Researcher: The target is a bacterial phage integrase: MTPLRQRMLEDMGIRNFAENTQLSYVQQVSAFARYFDRSPEELGPEQVRVYQSHLVQTKKLAPSSVGTATAALRFLYRVTLKRDWR
The starting nanobody, numbered sequentially along its chain, is: DVQLVESGGGLVQPGGSLRLSCVASGFTVSSYNIGWVRQAPGKGLEWVSEIDSFDGIYYADSVKGRFAISRDNAKNTLYLQMNRLKPEDTAVYYCARGEIRGINIKYAGQGTQVTVSS

Backbone model:
Amino acid sequence: MTPLRQRMLEDMGIRNFAENTQLSYVQQVSAFARYFDRSPEELGPEQVRVYQSHLVQTKKLAPSSVGTATAALRFLYRVTLKRDWR
Amino acid sequence: DVQLVESGGGLVQPGGSLRLSCVASGFTVSSYNIGWVRQAPGKGLEWVSEIDSFDGIYYADSVKGRFAISRDNAKNTLYLQMNRLKPEDTAVYYCARGEIRGINIKYAGQGTQVTVSS
Repeated sequence: MTPLRQRMLEDMGIRNFAENTQLSYVQQVSAFARYFDRSPEELGPEQVRVYQSHLVQTKKLAPSSVGTATAALRFLYRVTLKRDWR
Repeated sequence: DVQLVESGGGLVQPGGSLRLSCVASGFTVSSYNIGWVRQAPGKGLEWVSEIDSFDGIYYADSVKGRFAISRDNAKNTLYLQMNRLKPEDTAVYYCARGEIRGINIKYAGQGTQVTVSS
């Protein structure tokens, strides 16, 4: 397990996230990392914006699915990585 | 210099097991999508498995439950544990980096032969 994934799981665990929510969030971050072929630590707000556009416009996912992906990435960058997220 | 070197192939009986290794150099295996593709005699490339930079793990349906991908970040090495091998698993197995599911593979090794035969 990468250190970043472990940190994110720990941060969600401290906040009493349900196990299914924790699994969903790490799966969403994995999909994001896979899309850019880079560690999320090397990515930023512009890559998140590009990815959200991809989910809506190319994959045409429902709003709830896009919302789940957005929440997972927001948690990663704001809580785990402690970065300013717009 | 990105290099990938596969090893661990061989001749095994149906139902047998092998563990493939892929030693990487020129990059950190934990920072990229890395995985396995295979080519059976006279066939095109088939995606087998991959692991992403956030430890997401993916398998082709034909190998789910039988194969296990892993990596050792300290050794910069990717593994494929292959159990309950079948004759249709006979192929040259390549370690690959990039968009492994398709034609957009950026780097691959020389391959290691796996032969499953009675």

Modeller: The structures and effects discussed here are a model's predictions, plausible but unverified by measurement.

Researcher: Binder F54 sits against target L4, R5, M8, V26, V29 and S30. Does F54E do anything to binding at all?

Modeller: Yes, it is predicted to weaken it greatly, and the mutant has no reliable docked position. That helical patch is largely hydrophobic, so burying a charged glutamate there is probably costly. F54 stays.

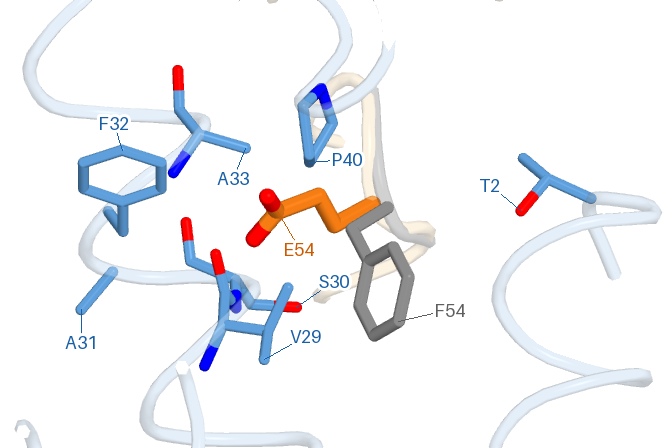
F54E laid onto the earlier design's pose near target V29, S30 and P40, with the old side chain gray, the new one orange and target residues blue. Dashes in these pictures mark polar contacts in a single prediction; the text follows the consensus of the predictions, so the two can differ.

Researcher: Binder N33 touches target R34 and D37 and hydrogen-bonds to the R34 backbone. Would the N33T mutant bind more weakly than the starting design, or more strongly?

Modeller: More strongly, the prediction says, so N33T is carried forward. Threonine keeps only a backbone hydrogen bond to D37. Elsewhere, binder G56 loses its bond to target S30, and binder R101 no longer lies near target R34. Separating those positive charges may outweigh the lost contacts.

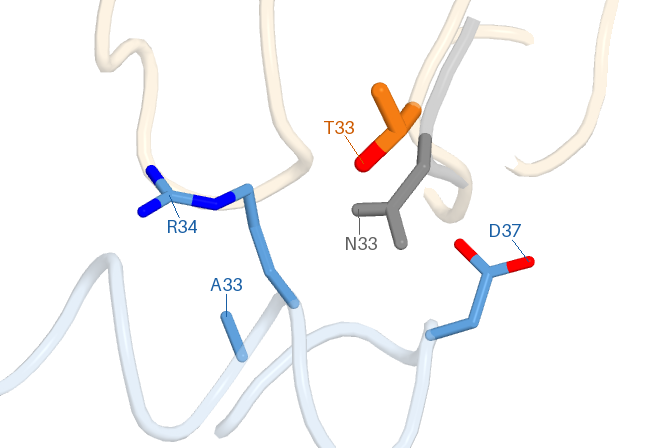
N33T beside target A33, R34 and D37.

Researcher: Binder S31 now hydrogen-bonds to target E42, binder Y32 rests on target D37 and R38, and binder F54 fills the hydrophobic patch. Tell me if S31D, Y32F and F54I together compromise binding.

Modeller: Yes, predicted binding is badly compromised, with no dependable pose, so all three are dropped. Aspartate might repel E42, and isoleucine might fill the patch poorly, but their effects cannot be separated.

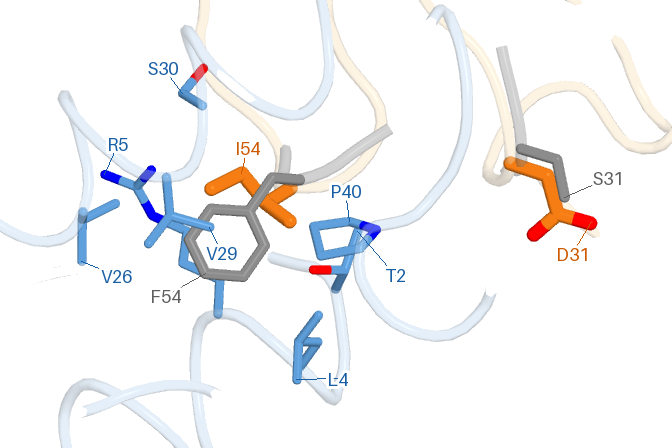
F54I and S31D, with target L4, R5, V26 and V29.

Researcher: Suppose S31G and Y32R are introduced, replacing that same serine by target E42 and tyrosine on target D37 and R38. What happens to binding?

Modeller: It is expected to improve, and this becomes the best design so far. G31 only grazes the target's D37–S39 loop, while R32 lies against D37 and R38. Arginine may suit the acidic D37 despite the nearby positive R38, and glycine may ease the fit, though neither can be credited alone.

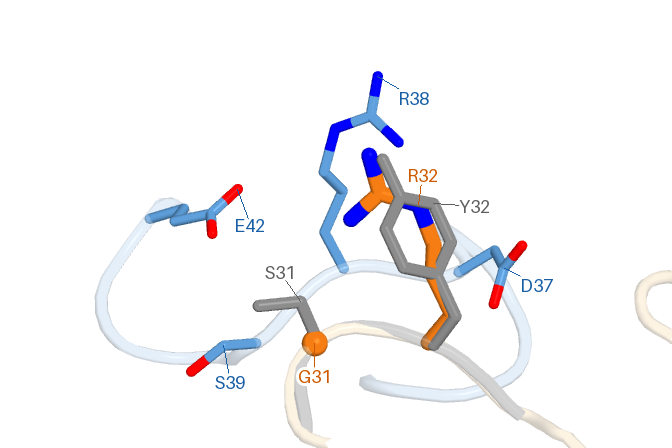
Y32R and S31G by target D37, R38, S39 and E42.

Researcher: Binder D52 hydrogen-bonds to target S30 and forms a salt bridge with target R34, while binder S53 bonds to the target R38 backbone. Does D52S with S53R affect binding at all?

Modeller: Yes, modelled binding is much weaker, and no convincing complex emerges. The pair removes a negative partner for R34 and puts a long, positive side chain by the target loop, and either could be responsible. Neither is kept.

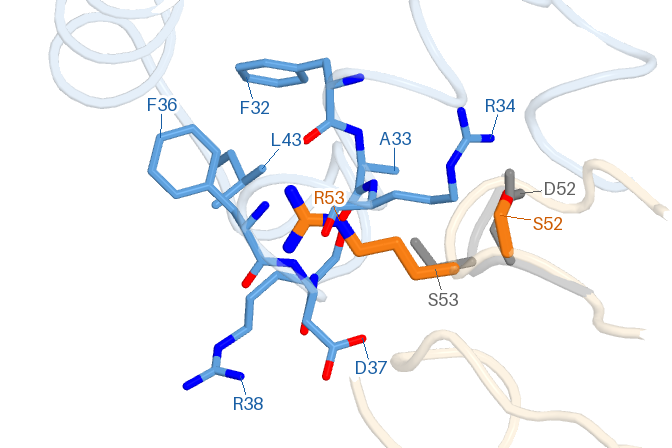
S53R and D52S laid onto the earlier design's pose, near target R34, D37 and R38.

Researcher: Binder G31 skims the target loop, binder R32 leans on it, and binder G102 has no lasting contact. Would a G31D, R32Y, G102R mutant be weaker or stronger than the best design so far?

Modeller: Far weaker, by prediction, so it is set aside. D31 lies near target E42, Y32 only brushes target D37, and R102 finds no steady partner. Repulsion between the acids and looser contact with the loop are plausible causes, as is binder R101 approaching target R34 again.

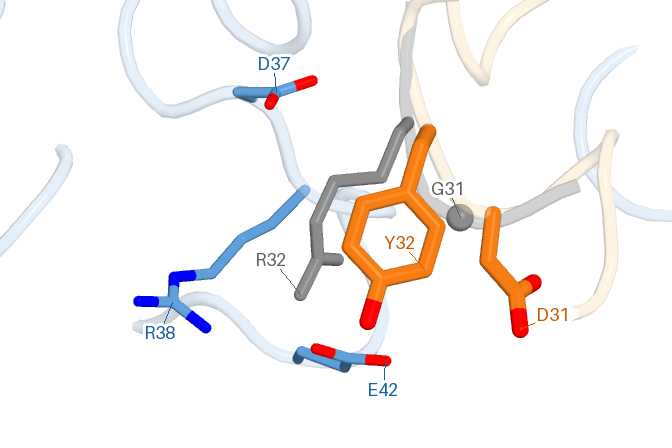
R32Y and G31D with target D37, R38 and E42.

Researcher: Binder R32 touches target D37 and R38, the binder T33 backbone bonds to D37, and binder Y58 rests on and hydrogen-bonds to target R34. Tell me if R32G, T33N and Y58D compromise binding.

Modeller: No, computed binding is about the same, and the best design so far stands. G32 hardly reaches D37, but N33 touches R34 and D37, and D58 forms a salt bridge with R34. Gains and losses may cancel.

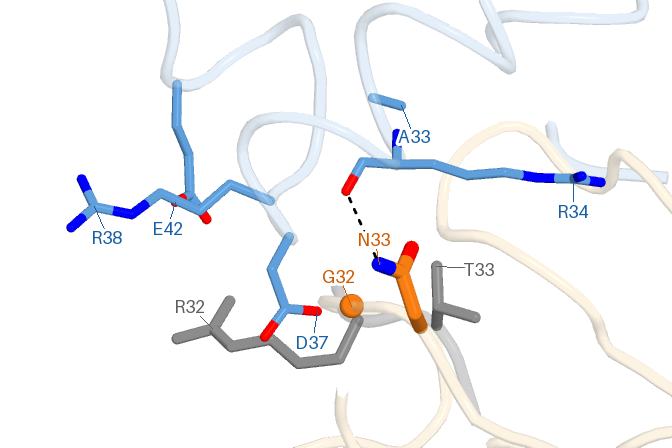
T33N and R32G near target R34, D37 and R38.

Researcher: Suppose F54Y is introduced, on the ring that meets target L4, M8, V26 and V29. What happens?

Modeller: Predicted binding weakens sharply. Tyrosine occupies the same patch, losing target M8 and gaining target P40. Its only addition is a hydroxyl, which suggests the site is too tight or too nonpolar for one. Phenylalanine remains.

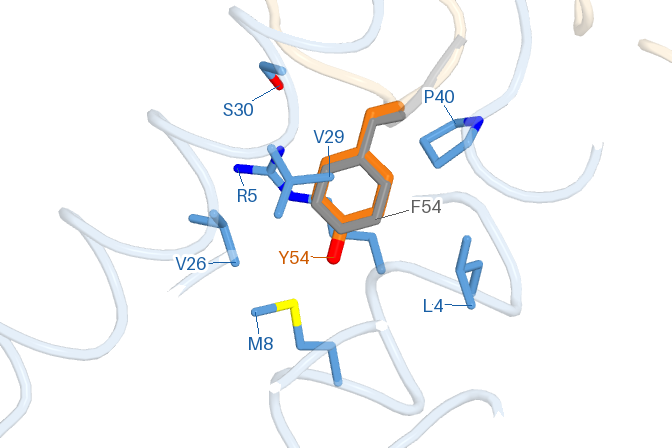
F54Y among target L4, M8, V26, V29 and P40.

Researcher: Binder T33 bonds through its backbone to target D37, binder F54 holds the patch, and binder G56 grazes target R5 and S30. Do T33V, F54Y and G56L together do anything to binding?

Modeller: Yes, they weaken it severely in the model, leaving no trustworthy pose, and are discarded. F54Y is damaging by itself and could be explanation enough, so this says little about the other substitutions.

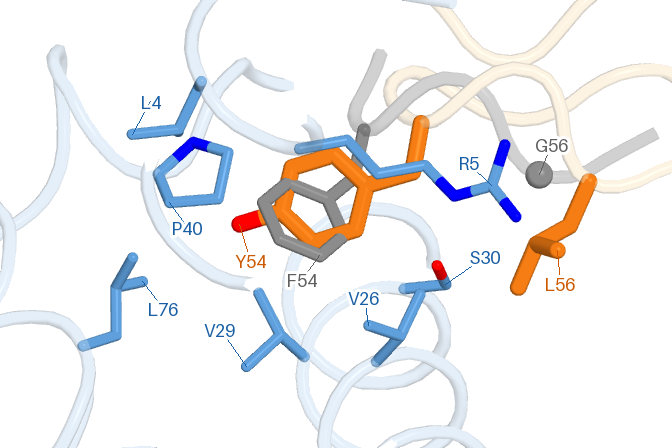
F54Y and G56L with target L4, R5, V29 and S30.

Researcher: Binder R101 has no steady target contact. Would the R101S mutant bind more weakly or more strongly?

Modeller: More weakly, according to the prediction, so it is not adopted here. The serine makes only glancing contact with target R34, and the contacts do not explain the loss.

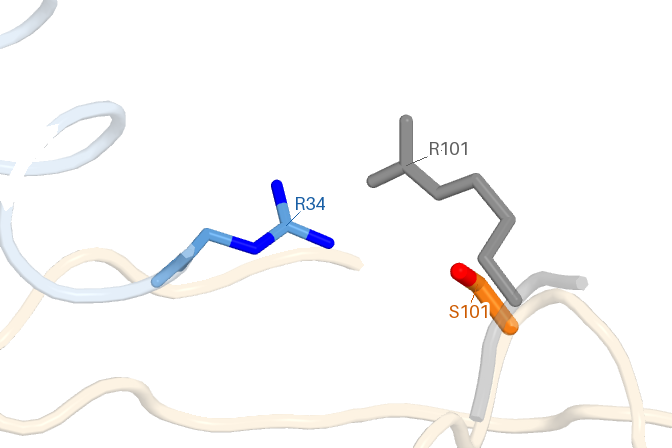
R101S near target R34.

Researcher: Binder Y58 lies against target R34 and hydrogen-bonds to it. Tell me if Y58Q compromises binding.

Modeller: Yes, modelled binding is compromised, so Y58 stays. Glutamine scarcely reaches R34, and binder D55 loses contact with target R5. An aromatic ring offers arginine a broad face to rest on, which a flexible, neutral amide probably cannot replace.

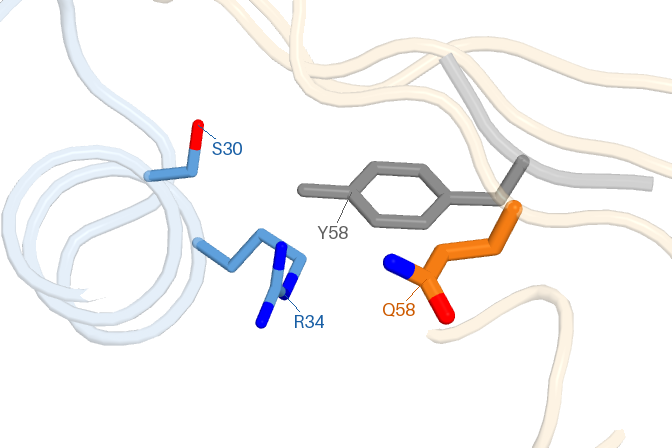
Y58Q beside target S30 and R34.

Researcher: Suppose T33Y is introduced, where threonine makes just its backbone bond to target D37. What happens to binding?

Modeller: It is expected to weaken a great deal, and the mutant is dropped. Tyrosine keeps that bond and also touches and hydrogen-bonds to target R34. However, binder R32 no longer rests on the target loop, nor binder D52 on R34. The large ring seems to gain contacts at its neighbours' expense.

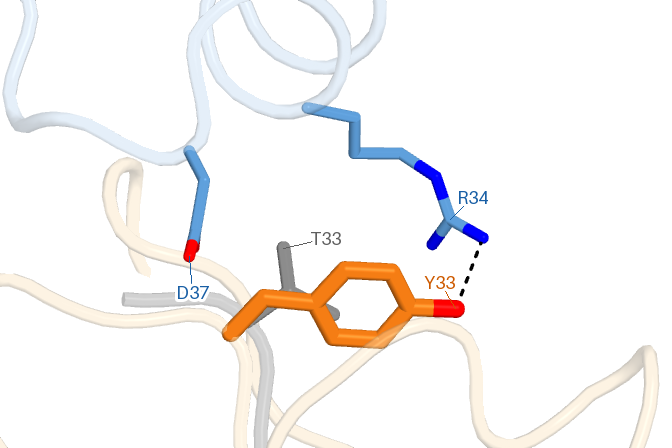
T33Y with target R34 and D37.

Researcher: Binder R32 lies against target D37 and R38. Does R32K do anything to binding at all?

Modeller: Not really; it is predicted to be neutral, and R32 is retained. Lysine touches D37 and hydrogen-bonds to its backbone, so either long, positive side chain appears to serve.

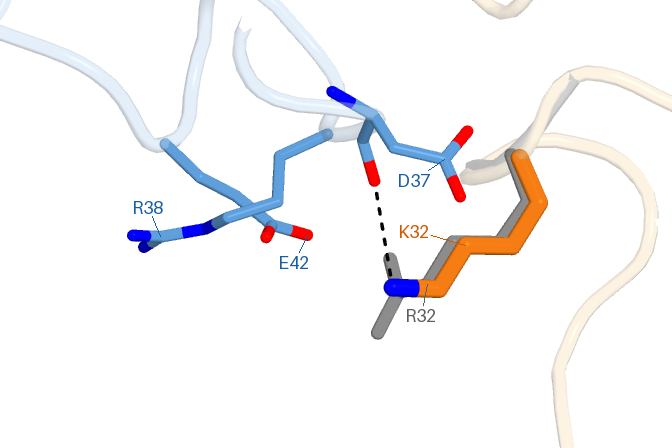
R32K by target D37, R38 and E42.

Researcher: Binder S53 hydrogen-bonds to the backbone of target R38. Would S53Y be weaker than the best design so far, or stronger?

Modeller: Much weaker in the model, which cannot place the mutant with confidence. Serine's short reach puts this position close to the target backbone, probably leaving no room for a ring. S53 stays.

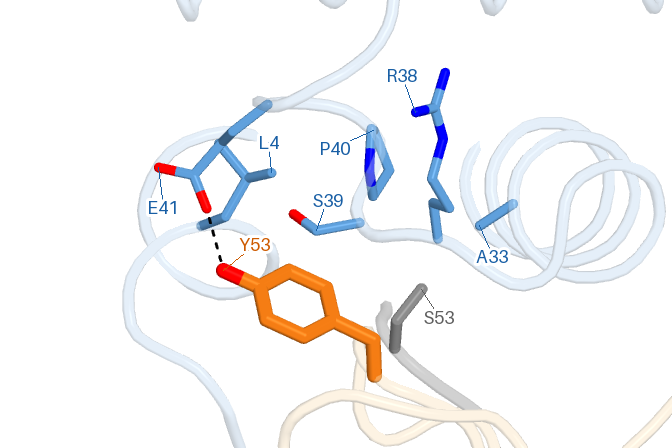
S53Y near target R38, S39 and P40.

Researcher: Binder T33 has its backbone bond to target D37, binder E50 brushes target R34, and binder F54 sits in the patch. Tell me if T33H, E50R and F54L compromise binding.

Modeller: Yes, predicted binding suffers heavily, no clear pose forms, and none is kept. Histidine could crowd its neighbours, arginine could repel R34, and leucine could underfill the patch. This mutant cannot tell those possibilities apart.

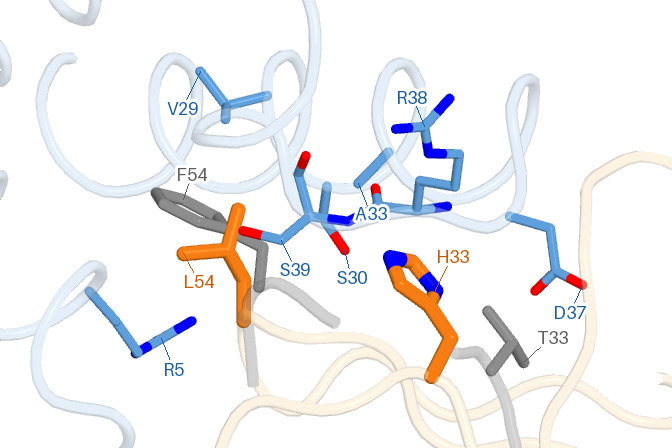
F54L and T33H with target R5, V29, S30 and D37.

Researcher: Binder G31 lightly touches the target loop, and binder G56 does likewise at target R5 and S30. Suppose G31A and G56T are introduced. What happens?

Modeller: Binding is expected to weaken, so both glycines stay. A31 makes a backbone-to-backbone hydrogen bond with target S39, and T56 bonds to R5 and S30. Yet binder D52 stops resting on S30, and binder D55 on R5. The new bonds may not repay the disturbed fit.

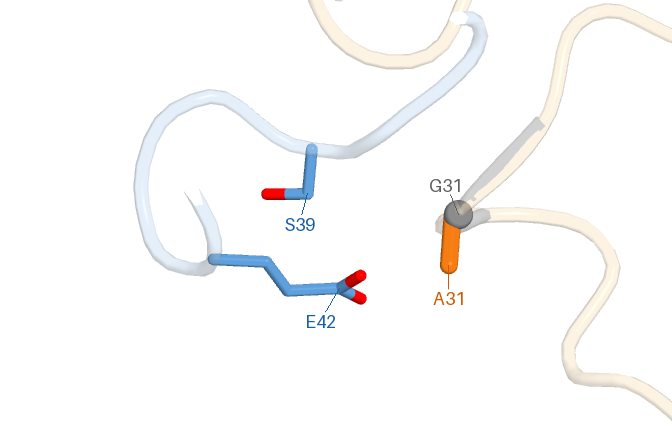
G31A beside target S39 and E42.

Researcher: Binder R32 and T33 meet the target loop around D37, and binder D55 leans on target R5. Do R32Y, T33N and D55Q change binding at all?

Modeller: Yes, computed binding falls steeply, and they are left behind. N33 gains hydrogen bonds to target R34 and D37, but Y32 only skims the loop, and Q55 touches target P3 instead of R5. The looser loop contact or the loss of an acid near R5 may be to blame.

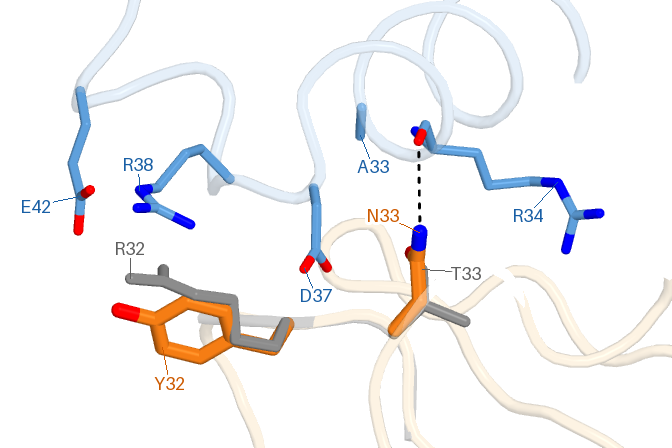
T33N and R32Y near target R34, D37 and R38.

Researcher: With binder T33 still bonded through its backbone to target D37, would T33F bind more weakly or more strongly?

Modeller: Far more weakly, the model predicts, so it is rejected. Phenylalanine presses on target A33 and R34, but the D37 bond disappears. Binder R32 loses its packing against target R38, as does binder D52 against target S30 and R34. As with tyrosine, bulk is the likely problem.

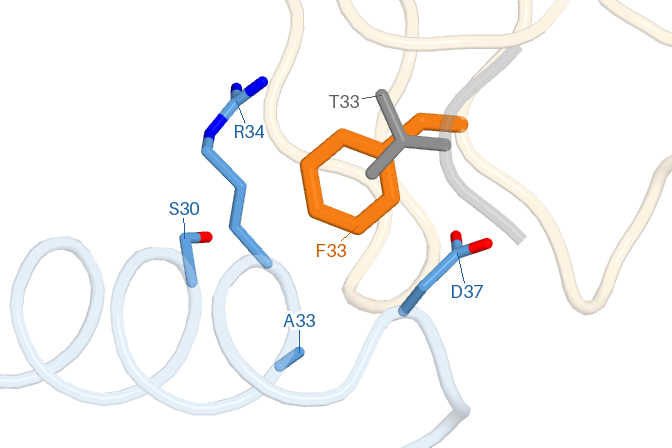
T33F among target S30, A33, R34 and D37.

Researcher: Binder T33 has that same bond to target D37, while binder R101 and I103 have no steady contacts. Tell me if T33N, R101S and I103L compromise binding.

Modeller: They don't; they are predicted to strengthen it, and all three are kept. N33 touches target R34 and D37 and bonds to the R34 backbone, S101 hydrogen-bonds to R34, and L103 has no lasting contact. Binder E50 also settles against R34, while binder S53 and G56 gain bonds to target S39 and S30, respectively.

Taken singly in earlier designs, asparagine at 33 and serine at 101 each fare worse than the alternative. Perhaps N33 pays off once R101 cannot crowd R34 with positive charge, but a contribution from I103L cannot be excluded.

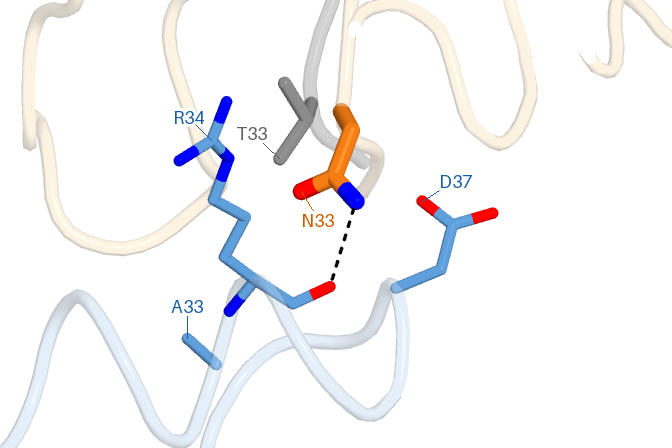
T33N beside target A33, R34 and D37.

Researcher: Which design comes out best overall?

Modeller: That last mutant, which is predicted to bind far better than the start and has a confidently modelled interface. It carries S31G, Y32R, R101S and I103L, with N33 restored: DVQLVESGGGLVQPGGSLRLSCVASGFTVSGRNIGWVRQAPGKGLEWVSEIDSFDGIYYADSVKGRFAISRDNAKNTLYLQMNRLKPEDTAVYYCARGEISGLNIKYAGQGTQVTVSS

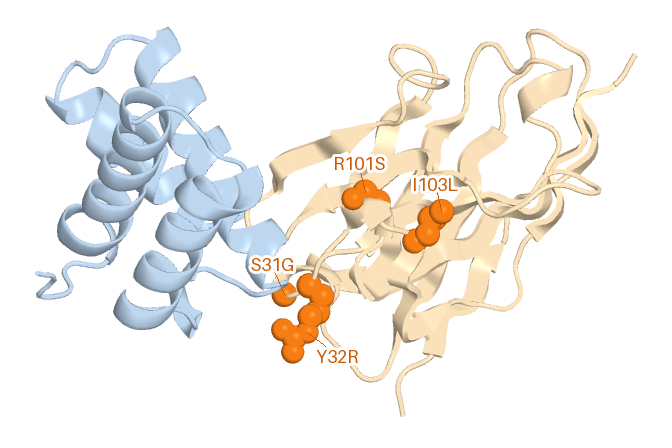
The whole final complex, with the target pale blue, the binder pale orange and side chains that differ from the start as orange spheres.

Researcher: So what does this target want from a binder?

Modeller: The predictions favor phenylalanine at binder position 54, in the hydrophobic patch of target L4, M8, V26 and V29. They favor surrounding target R34 with acids at binder 50 and 52, a ring at 58, and compact hydrogen-bonding side chains at 33 and 101, best judged in combination. Along the target's D37–S39 loop, they favor a small serine at binder 53, and glycine at 31 paired with arginine or lysine at 32. Binder D55 and G56 complete the interface, bonding to the target's N-terminal backbone and S30, respectively.

They argue against a charge or even a hydroxyl at binder 54, aromatic bulk at 33 or 53, and glutamine at 58. Added hydrogen bonds tend not to help predicted binding when neighbouring residues lose their packing in exchange.